How can an antibody grip a surface where greasy helical side chains lie among acidic ones, beside a loop whose backbone offers hydrogen bonds? That is the problem posed by this site on a Transposase IS111A/IS1328/IS1533 N-terminal domain-containing protein from an unclassified Mesorhizobium.

Target sequence: MLLHRWGLPVLVPSPQRYAIHKLIVASRRGPSAGAKREKDLHQARLLTQALEATRRQDDLAFAFMEAWDKGENWRETIRRGLNLFDADTRETVNTILGKSLREIGASPEGFTMRD

Starting antibody Fv: VH: EVQLVESGGGLVQPGGSLRLSCAASGFTFSYFNMNWVRQAPGKGLEWVGEIKNKGDGYTTHYAESVKGRFTISRDDSKNSLYLQMNSLKTEDTAVYYCARGPPIKSKSFRPIGILDPWGQGTTVTVSS VL: DIVMTQTPLSLSVTPGQPASISCKSSQSLVDSKGYNRLNWVLQKPGQSPQRLIYEASNRFSGVPDRFSGSGSGTDFTLKISRVEAEDVGVYYCMQSLNLYTFGQGTKLEIK

Folding the sequences together gives this model.
Amino acid sequence: MLLHRWGLPVLVPSPQRYAIHKLIVASRRGPSAGAKREKDLHQARLLTQALEATRRQDDLAFAFMEAWDKGENWRETIRRGLNLFDADTRETVNTILGKSLREIGASPEGFTMRD
Amino acid sequence: EVQLVESGGGLVQPGGSLRLSCAASGFTFSYFNMNWVRQAPGKGLEWVGEIKNKGDGYTTHYAESVKGRFTISRDDSKNSLYLQMNSLKTEDTAVYYCARGPPIKSKSFRPIGILDPWGQGTTVTVSS
Amino acid sequence: DIVMTQTPLSLSVTPGQPASISCKSSQSLVDSKGYNRLNWVLQKPGQSPQRLIYEASNRFSGVPDRFSGSGSGTDFTLKISRVEAEDVGVYYCMQSLNLYTFGQGTKLEIK
């Protein structure tokens, strides 16, 4: 999605890429940045749930797969972000991710997704 | 909505040629492997071939029954899959479906080996 | 080449009764990670094929739980615990270990 500002286009990340980005950012925050980390996790959860609610799970799966394929540092950072959720939220997010990936015909190696 | 629509079917004589098209919408076409599957009248499904996505070099694979006669190609800028059929035989008479394969392969991903969605099919009749 | 053999090729079932379809492959469908690369597909009358089951036993979203898959290696089974009128069609097993190969199909009809 493009926004025009001062005659220059500004690219705003898609909701699905932003959700994944927020997991990565949350995983990198230090202990003293707890409020910022909580905000990042909240945004990731809300966007993930909104994508399911609006039937855009395929977009979410593509964004996850794109990030997951960038390398082991990306994969580990995403795992850490997911593990920062409380248990109920983590189960909800993992279930949405797992269903979305299976619907596009992909399953990440070494990561258990709920259906 | 994810959708595949085949076109280009028709009547052709043995030895003739025909080009089928499949128009894709509602998903990022360039990320997916794509397939052709056919079904002869009153018969079962027969896989015809695949074309890999750009990341895997657009590599193609064909069923033995069509090797050397059929060529699969794609145009990611037009979200389109093609099947060029040459030296057609009566046994090539079938409904031809395009079907979306799994997304780009990587060391990190395991394809779950399913074709979804399928188009509505286009009919090819090879007859004297 | 992997050959897929389905039995029976035709099945007529009273509504509410179970149905069972066998699929055998000419070689093991277990991949290097231990997954069975066997899928089930349904083609209802006048429709394009639709997915049912992947990796021998996993139902796709929206597939009723009366459908179940089992088996490993070379021998696989699809069961419908209670057949309904909407289940009519042709069921195909499909290997996805090396490219794709379909079985001959099993036509399910209601008595």

The structures and binding effects here are all computed, not measured, and may be mistaken. H: and L: mark the antibody's heavy and light chains, target residues have no prefix, and numbering runs sequentially along each chain. Each round is compared with the template, the best design so far.

At the start, CDR-H1 rests on Phe62 and Ile104, while CDR-H3 covers Met65 and Trp68 and follows the target loop from Gly105 to Glu109.

Problem: What does serine in place of H:Asp56, in CDR-H2, do?

Solution: The ranking is about the same, and the template stays. Neither residue holds a contact with the target, so this charge seems to matter little.

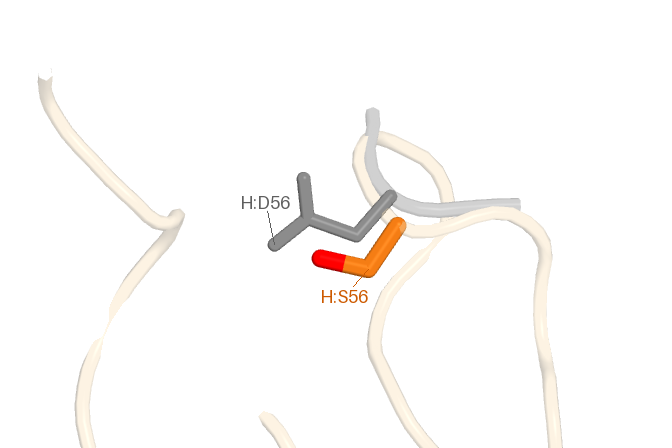
Serine in place of H:Asp56, with the old side chain gray and the new orange; target residues, blue in close-ups, are too distant to appear. Each close-up shows one of several predicted models, with close polar atoms joined by dashes; the text counts only contacts that most of the models share.

Problem: What follows from tryptophan in place of H:Tyr31 and tyrosine in place of H:Phe32, both in CDR-H1?

Solution: Predicted affinity decreases, and the pair is dropped. Both original rings lie against Phe62, and H:Phe32 also meets Ile104. Neither replacement can be placed reliably, so crowding by the larger rings is only a guess, and neither mutation can be singled out.

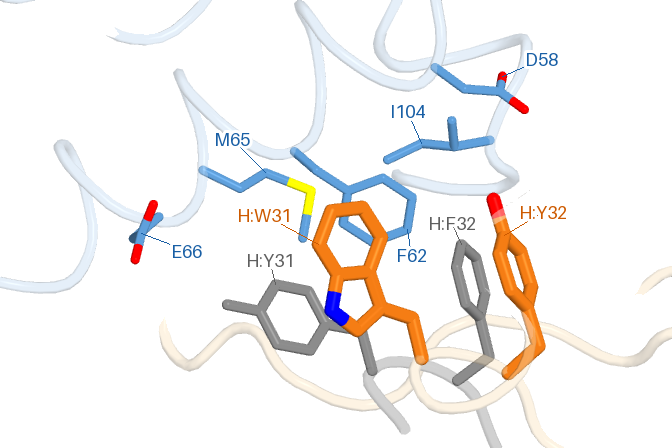
Tryptophan in place of H:Tyr31 and tyrosine in place of H:Phe32, with Asp58, Phe62, Met65 and Ile104.

Problem: How does leucine in place of H:Pro111, in CDR-H3, fare?

Solution: It ranks higher and becomes the template. Both residues merely graze Gly105, so the contacts do not explain the gain. Removing proline's backbone constraint may let the loop settle more comfortably.

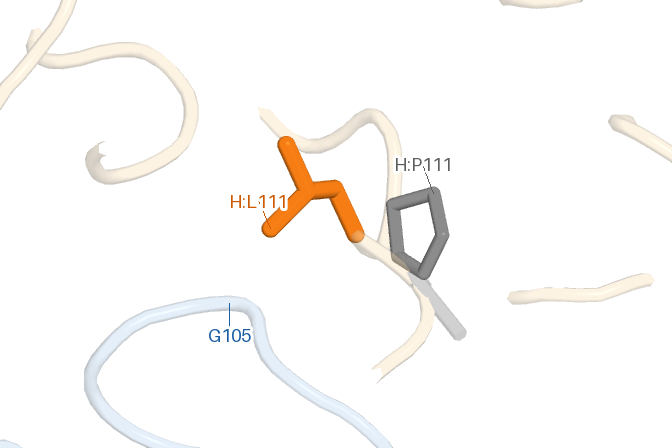
Leucine in place of H:Pro111, beside Gly105.

Problem: What about leucine in place of H:Ser108 in CDR-H3, with serine in place of L:Tyr35 in CDR-L1?

Solution: This design is inferior by the score and is set aside. In the template, H:Ser108 hydrogen-bonds to Asp69. Leucine instead leans on Trp68 and Arg75 and pairs its backbone with that of Glu109. The light chain loses its tyrosine contact with Glu109 and the salt bridge from L:Arg51 to Glu103. The new contacts apparently fail to repay the losses, though either mutation could be responsible.

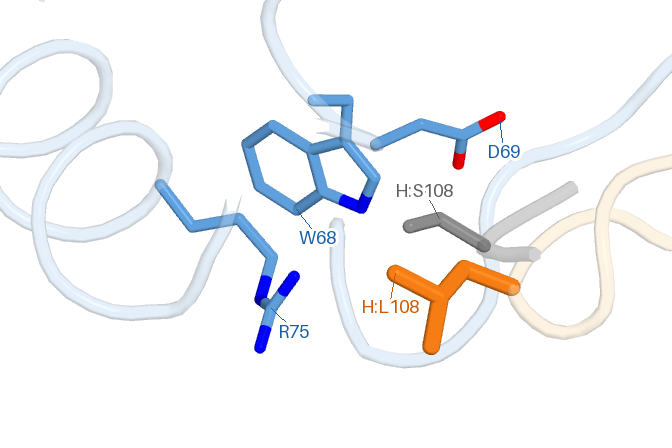
Leucine in place of H:Ser108, with Trp68, Asp69 and Arg75.

Problem: Where does tyrosine in place of H:Arg110, in CDR-H3, rank?

Solution: Lower, so arginine stays. Tyrosine preserves the backbone pairing and packing with Ser107 but lacks arginine's additional hydrogen bond to it. A flexible polar side chain probably suits this serine better than a rigid ring.

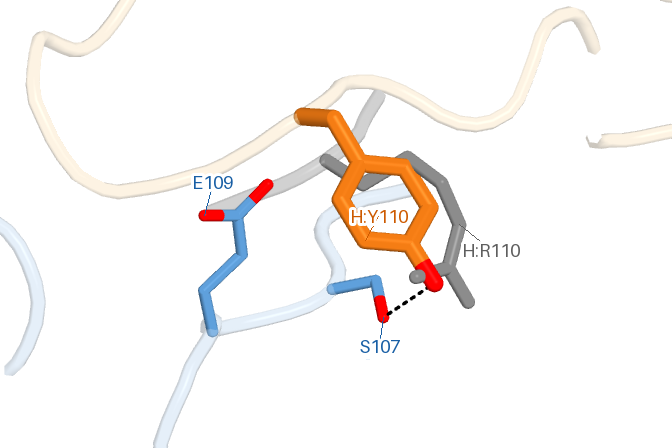
Tyrosine in place of H:Arg110, with Ser107 and Glu109.

Problem: What happens with alanine in place of the neighbouring H:Phe109?

Solution: Predicted affinity decreases, and the template holds. Phenylalanine nestles among Phe64, Met65, Trp68 and Leu101, whereas alanine reaches only Met65. Hydrogen bonds appear elsewhere, but seemingly cannot make up for leaving this hydrophobic pocket unfilled.

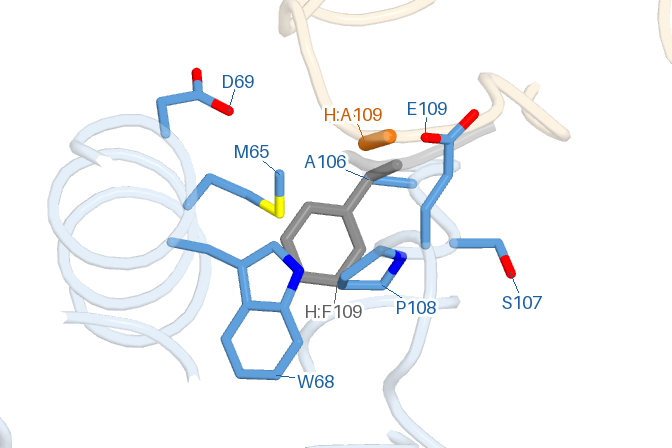
Alanine in place of H:Phe109, with Met65, Trp68, Asp69 and the loop from Ala106 to Glu109.

Problem: This round puts valine in place of H:Ile112, also in CDR-H3. What is the effect?

Solution: Valine ranks lower and is not kept. Isoleucine lies across Arg102, Gly105, Ala106 and Ser107. Valine retains the backbone hydrogen bond to Gly105 but packs against that residue alone, suggesting that one carbon's worth of reach matters.

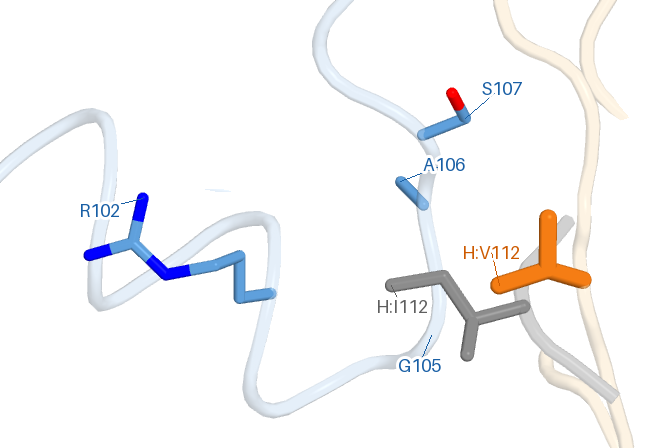
Valine in place of H:Ile112, with Arg102, Gly105, Ala106 and Ser107.

Problem: And threonine in place of H:Ile112?

Solution: It too is inferior by the score. Shaped like valine but more polar, threonine likewise holds only Gly105, and its hydroxyl finds no partner on the target.

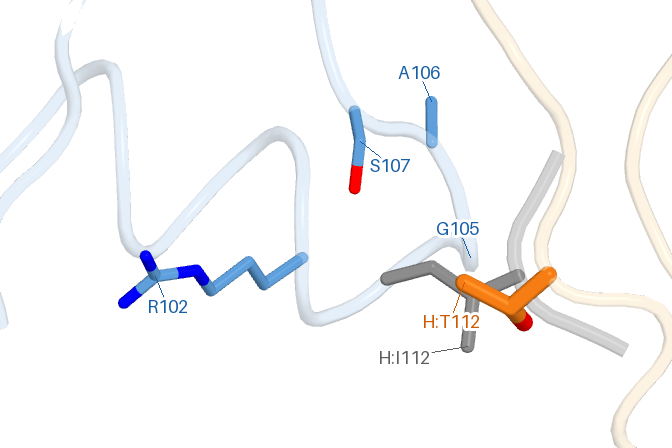
Threonine in place of H:Ile112, with Arg102, Gly105, Ala106 and Ser107.

Problem: How does histidine in place of H:Ile112 compare?

Solution: Predicted affinity decreases, so isoleucine remains. Despite its size, histidine also engages only Gly105, and light-chain contacts with Arg102 and Glu103 disappear. All three replacements also cost H:Pro103 its contact with Gly105. The likely requirement is isoleucine's particular nonpolar shape.

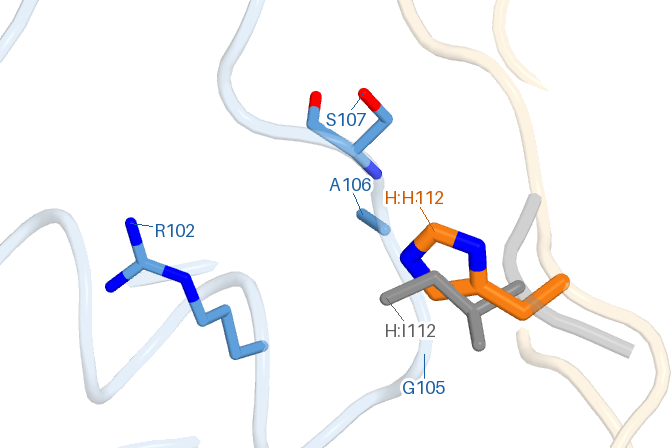
Histidine in place of H:Ile112, with Arg102, Gly105, Ala106 and Ser107.

Problem: Back in CDR-H1, what comes of lysine in place of H:Tyr31?

Solution: Predicted affinity increases, and lysine joins the template. It rests on Phe62 as tyrosine does, and H:Ile104 now meets that ring too, although the salt bridge from L:Arg51 to Glu103 is lost. Lysine's slender hydrocarbon stem may leave room for closer packing. Its charge may also suit this acidic helix, though it forms no salt bridge.

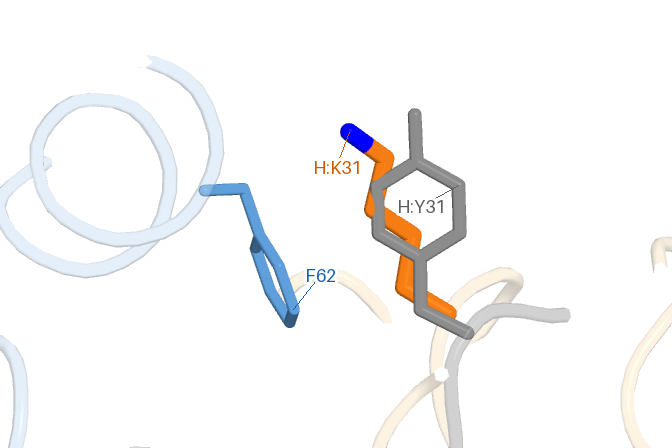
Lysine in place of H:Tyr31, beside Phe62.

Problem: What does tyrosine in place of H:Phe109 do?

Solution: The design ranks lower, and phenylalanine stays. The ring still meets Phe64, Met65, Trp68 and Leu101, but trades Phe111 for Gly110. A hydroxyl is plausibly costly in such greasy surroundings. Together with the alanine result, this suggests that the pocket favors a large, wholly nonpolar occupant.

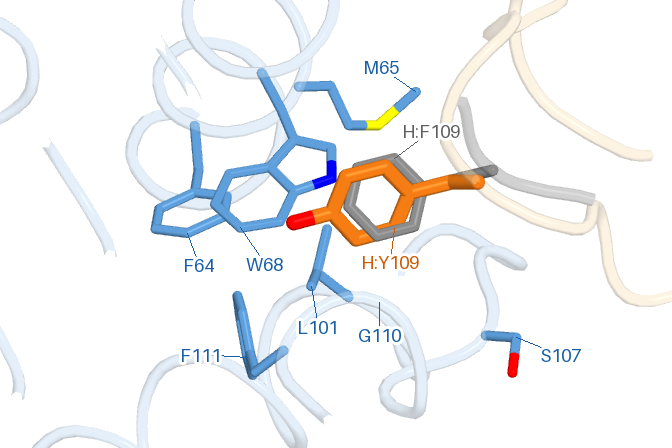
Tyrosine in place of H:Phe109, with Phe64, Met65, Trp68, Leu101, Gly110 and Phe111.

Problem: How does glycine in place of H:Pro102, in CDR-H3, fare?

Solution: Predicted affinity is essentially unchanged, and proline is retained. Neither residue steadily engages the target. L:Glu55 comes near the like-charged Glu109, with no evident net cost.

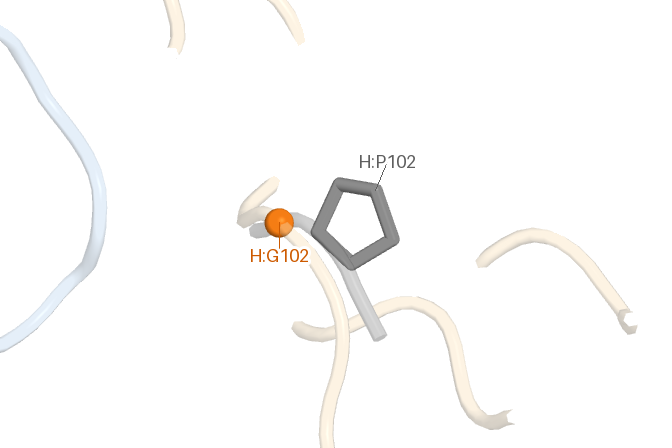
Glycine in place of H:Pro102, with no target residue near enough to draw.

Problem: What results from tyrosine in place of H:Thr28 and leucine in place of H:Phe32, both in CDR-H1?

Solution: The pair ranks far lower and is discarded. Threonine hydrogen-bonds to Asp58, whereas tyrosine lies on Phe62. Leucine keeps Phe62 but loses the target's Ile104. CDR-H3 also gives up contacts with Phe62, Asp69 and Phe111, while H:Arg100 gains a salt bridge to Asp58. Such widespread changes suggest a shifted pose, which cannot be assigned to either mutation alone.

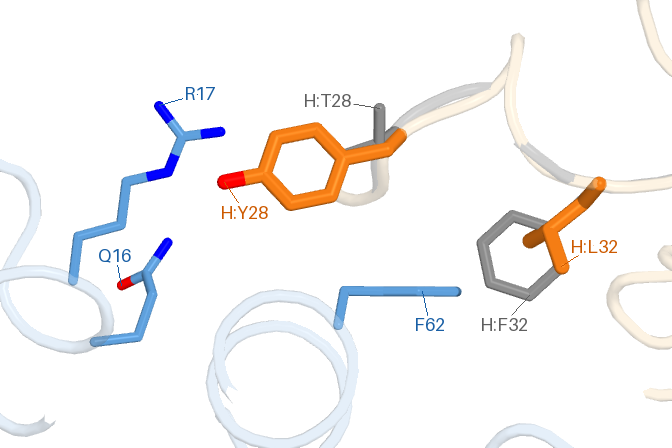
Tyrosine in place of H:Thr28 and leucine in place of H:Phe32, with the old binder laid onto the new pose near Gln16, Arg17 and Phe62.

Problem: What about glycine in place of H:Ser108?

Solution: It ranks about level, so serine stays. The side-chain hydrogen bond to Asp69 goes, as does the contact of H:Phe109 with Phe111, but the backbone bond to Asp69 survives. The hydroxyl therefore looks dispensable.

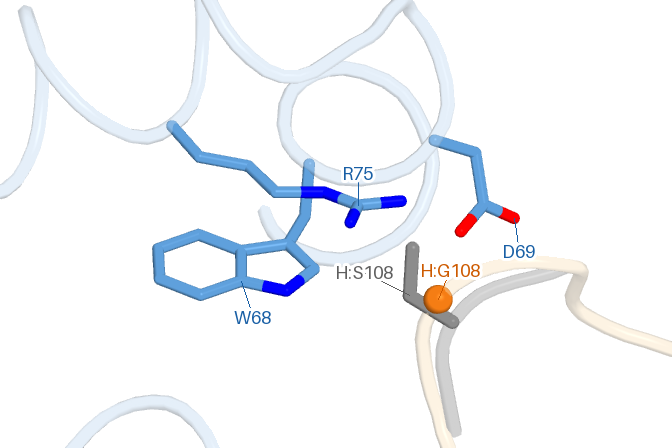
Glycine in place of H:Ser108, with Trp68, Asp69 and Arg75.

Problem: What follows from aspartate in place of H:Ser30 in CDR-H1, with alanine in place of L:Phe60 in CDR-L2?

Solution: The pair is superior by the score and is carried forward. Neither position has a lasting target contact before or after, but H:Gly113 gains a backbone hydrogen bond with Gly105. The benefit is presumably indirect, and the two mutations' shares are unknown.

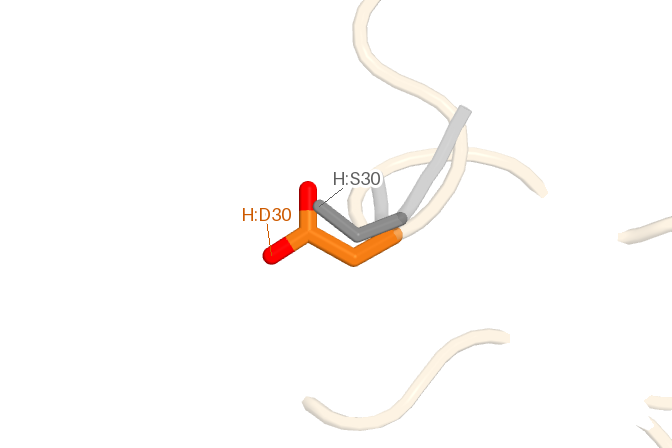
Aspartate in place of H:Ser30, with no target residue near enough to draw.

This is the best design overall. It carries leucine in place of H:Pro111, lysine in place of H:Tyr31, aspartate in place of H:Ser30 and alanine in place of L:Phe60. It ranks far higher than the start, and its interface is predicted with moderate confidence.

Final sequence: VH: EVQLVESGGGLVQPGGSLRLSCAASGFTFDKFNMNWVRQAPGKGLEWVGEIKNKGDGYTTHYAESVKGRFTISRDDSKNSLYLQMNSLKTEDTAVYYCARGPPIKSKSFRLIGILDPWGQGTTVTVSS VL: DIVMTQTPLSLSVTPGQPASISCKSSQSLVDSKGYNRLNWVLQKPGQSPQRLIYEASNRASGVPDRFSGSGSGTDFTLKISRVEAEDVGVYYCMQSLNLYTFGQGTKLEIK

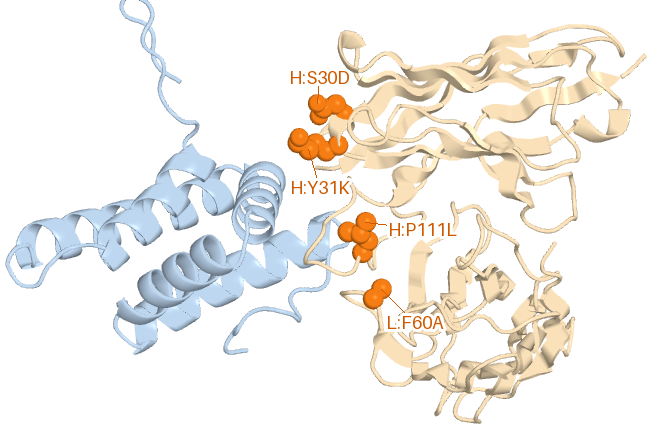
The final complex, with the target pale blue, the binder pale orange and the mutated side chains as orange spheres.

What, then, does this target want? The predictions favor phenylalanine at H:109 for the hydrophobic pocket, isoleucine at H:112 against the target loop, and arginine at H:110 beside Ser107 and Glu109. Backbone hydrogen bonds to Asp69, Gly105 and Ser107 hold this CDR in place. Around Phe62, they favor lysine at H:31, with H:Phe32 retained and H:Thr28 bonding to Asp58. Positions with little or no contact count too, as with leucine at H:111 and the pairing of H:Asp30 with L:Ala60.

The predictions argue against shrinking H:Phe109 or giving it a hydroxyl, against tyrosine at H:110, and against shorter or more polar residues at H:112. They also disfavor replacing H:Phe32 or putting leucine at H:108, though that evidence comes only from paired mutations.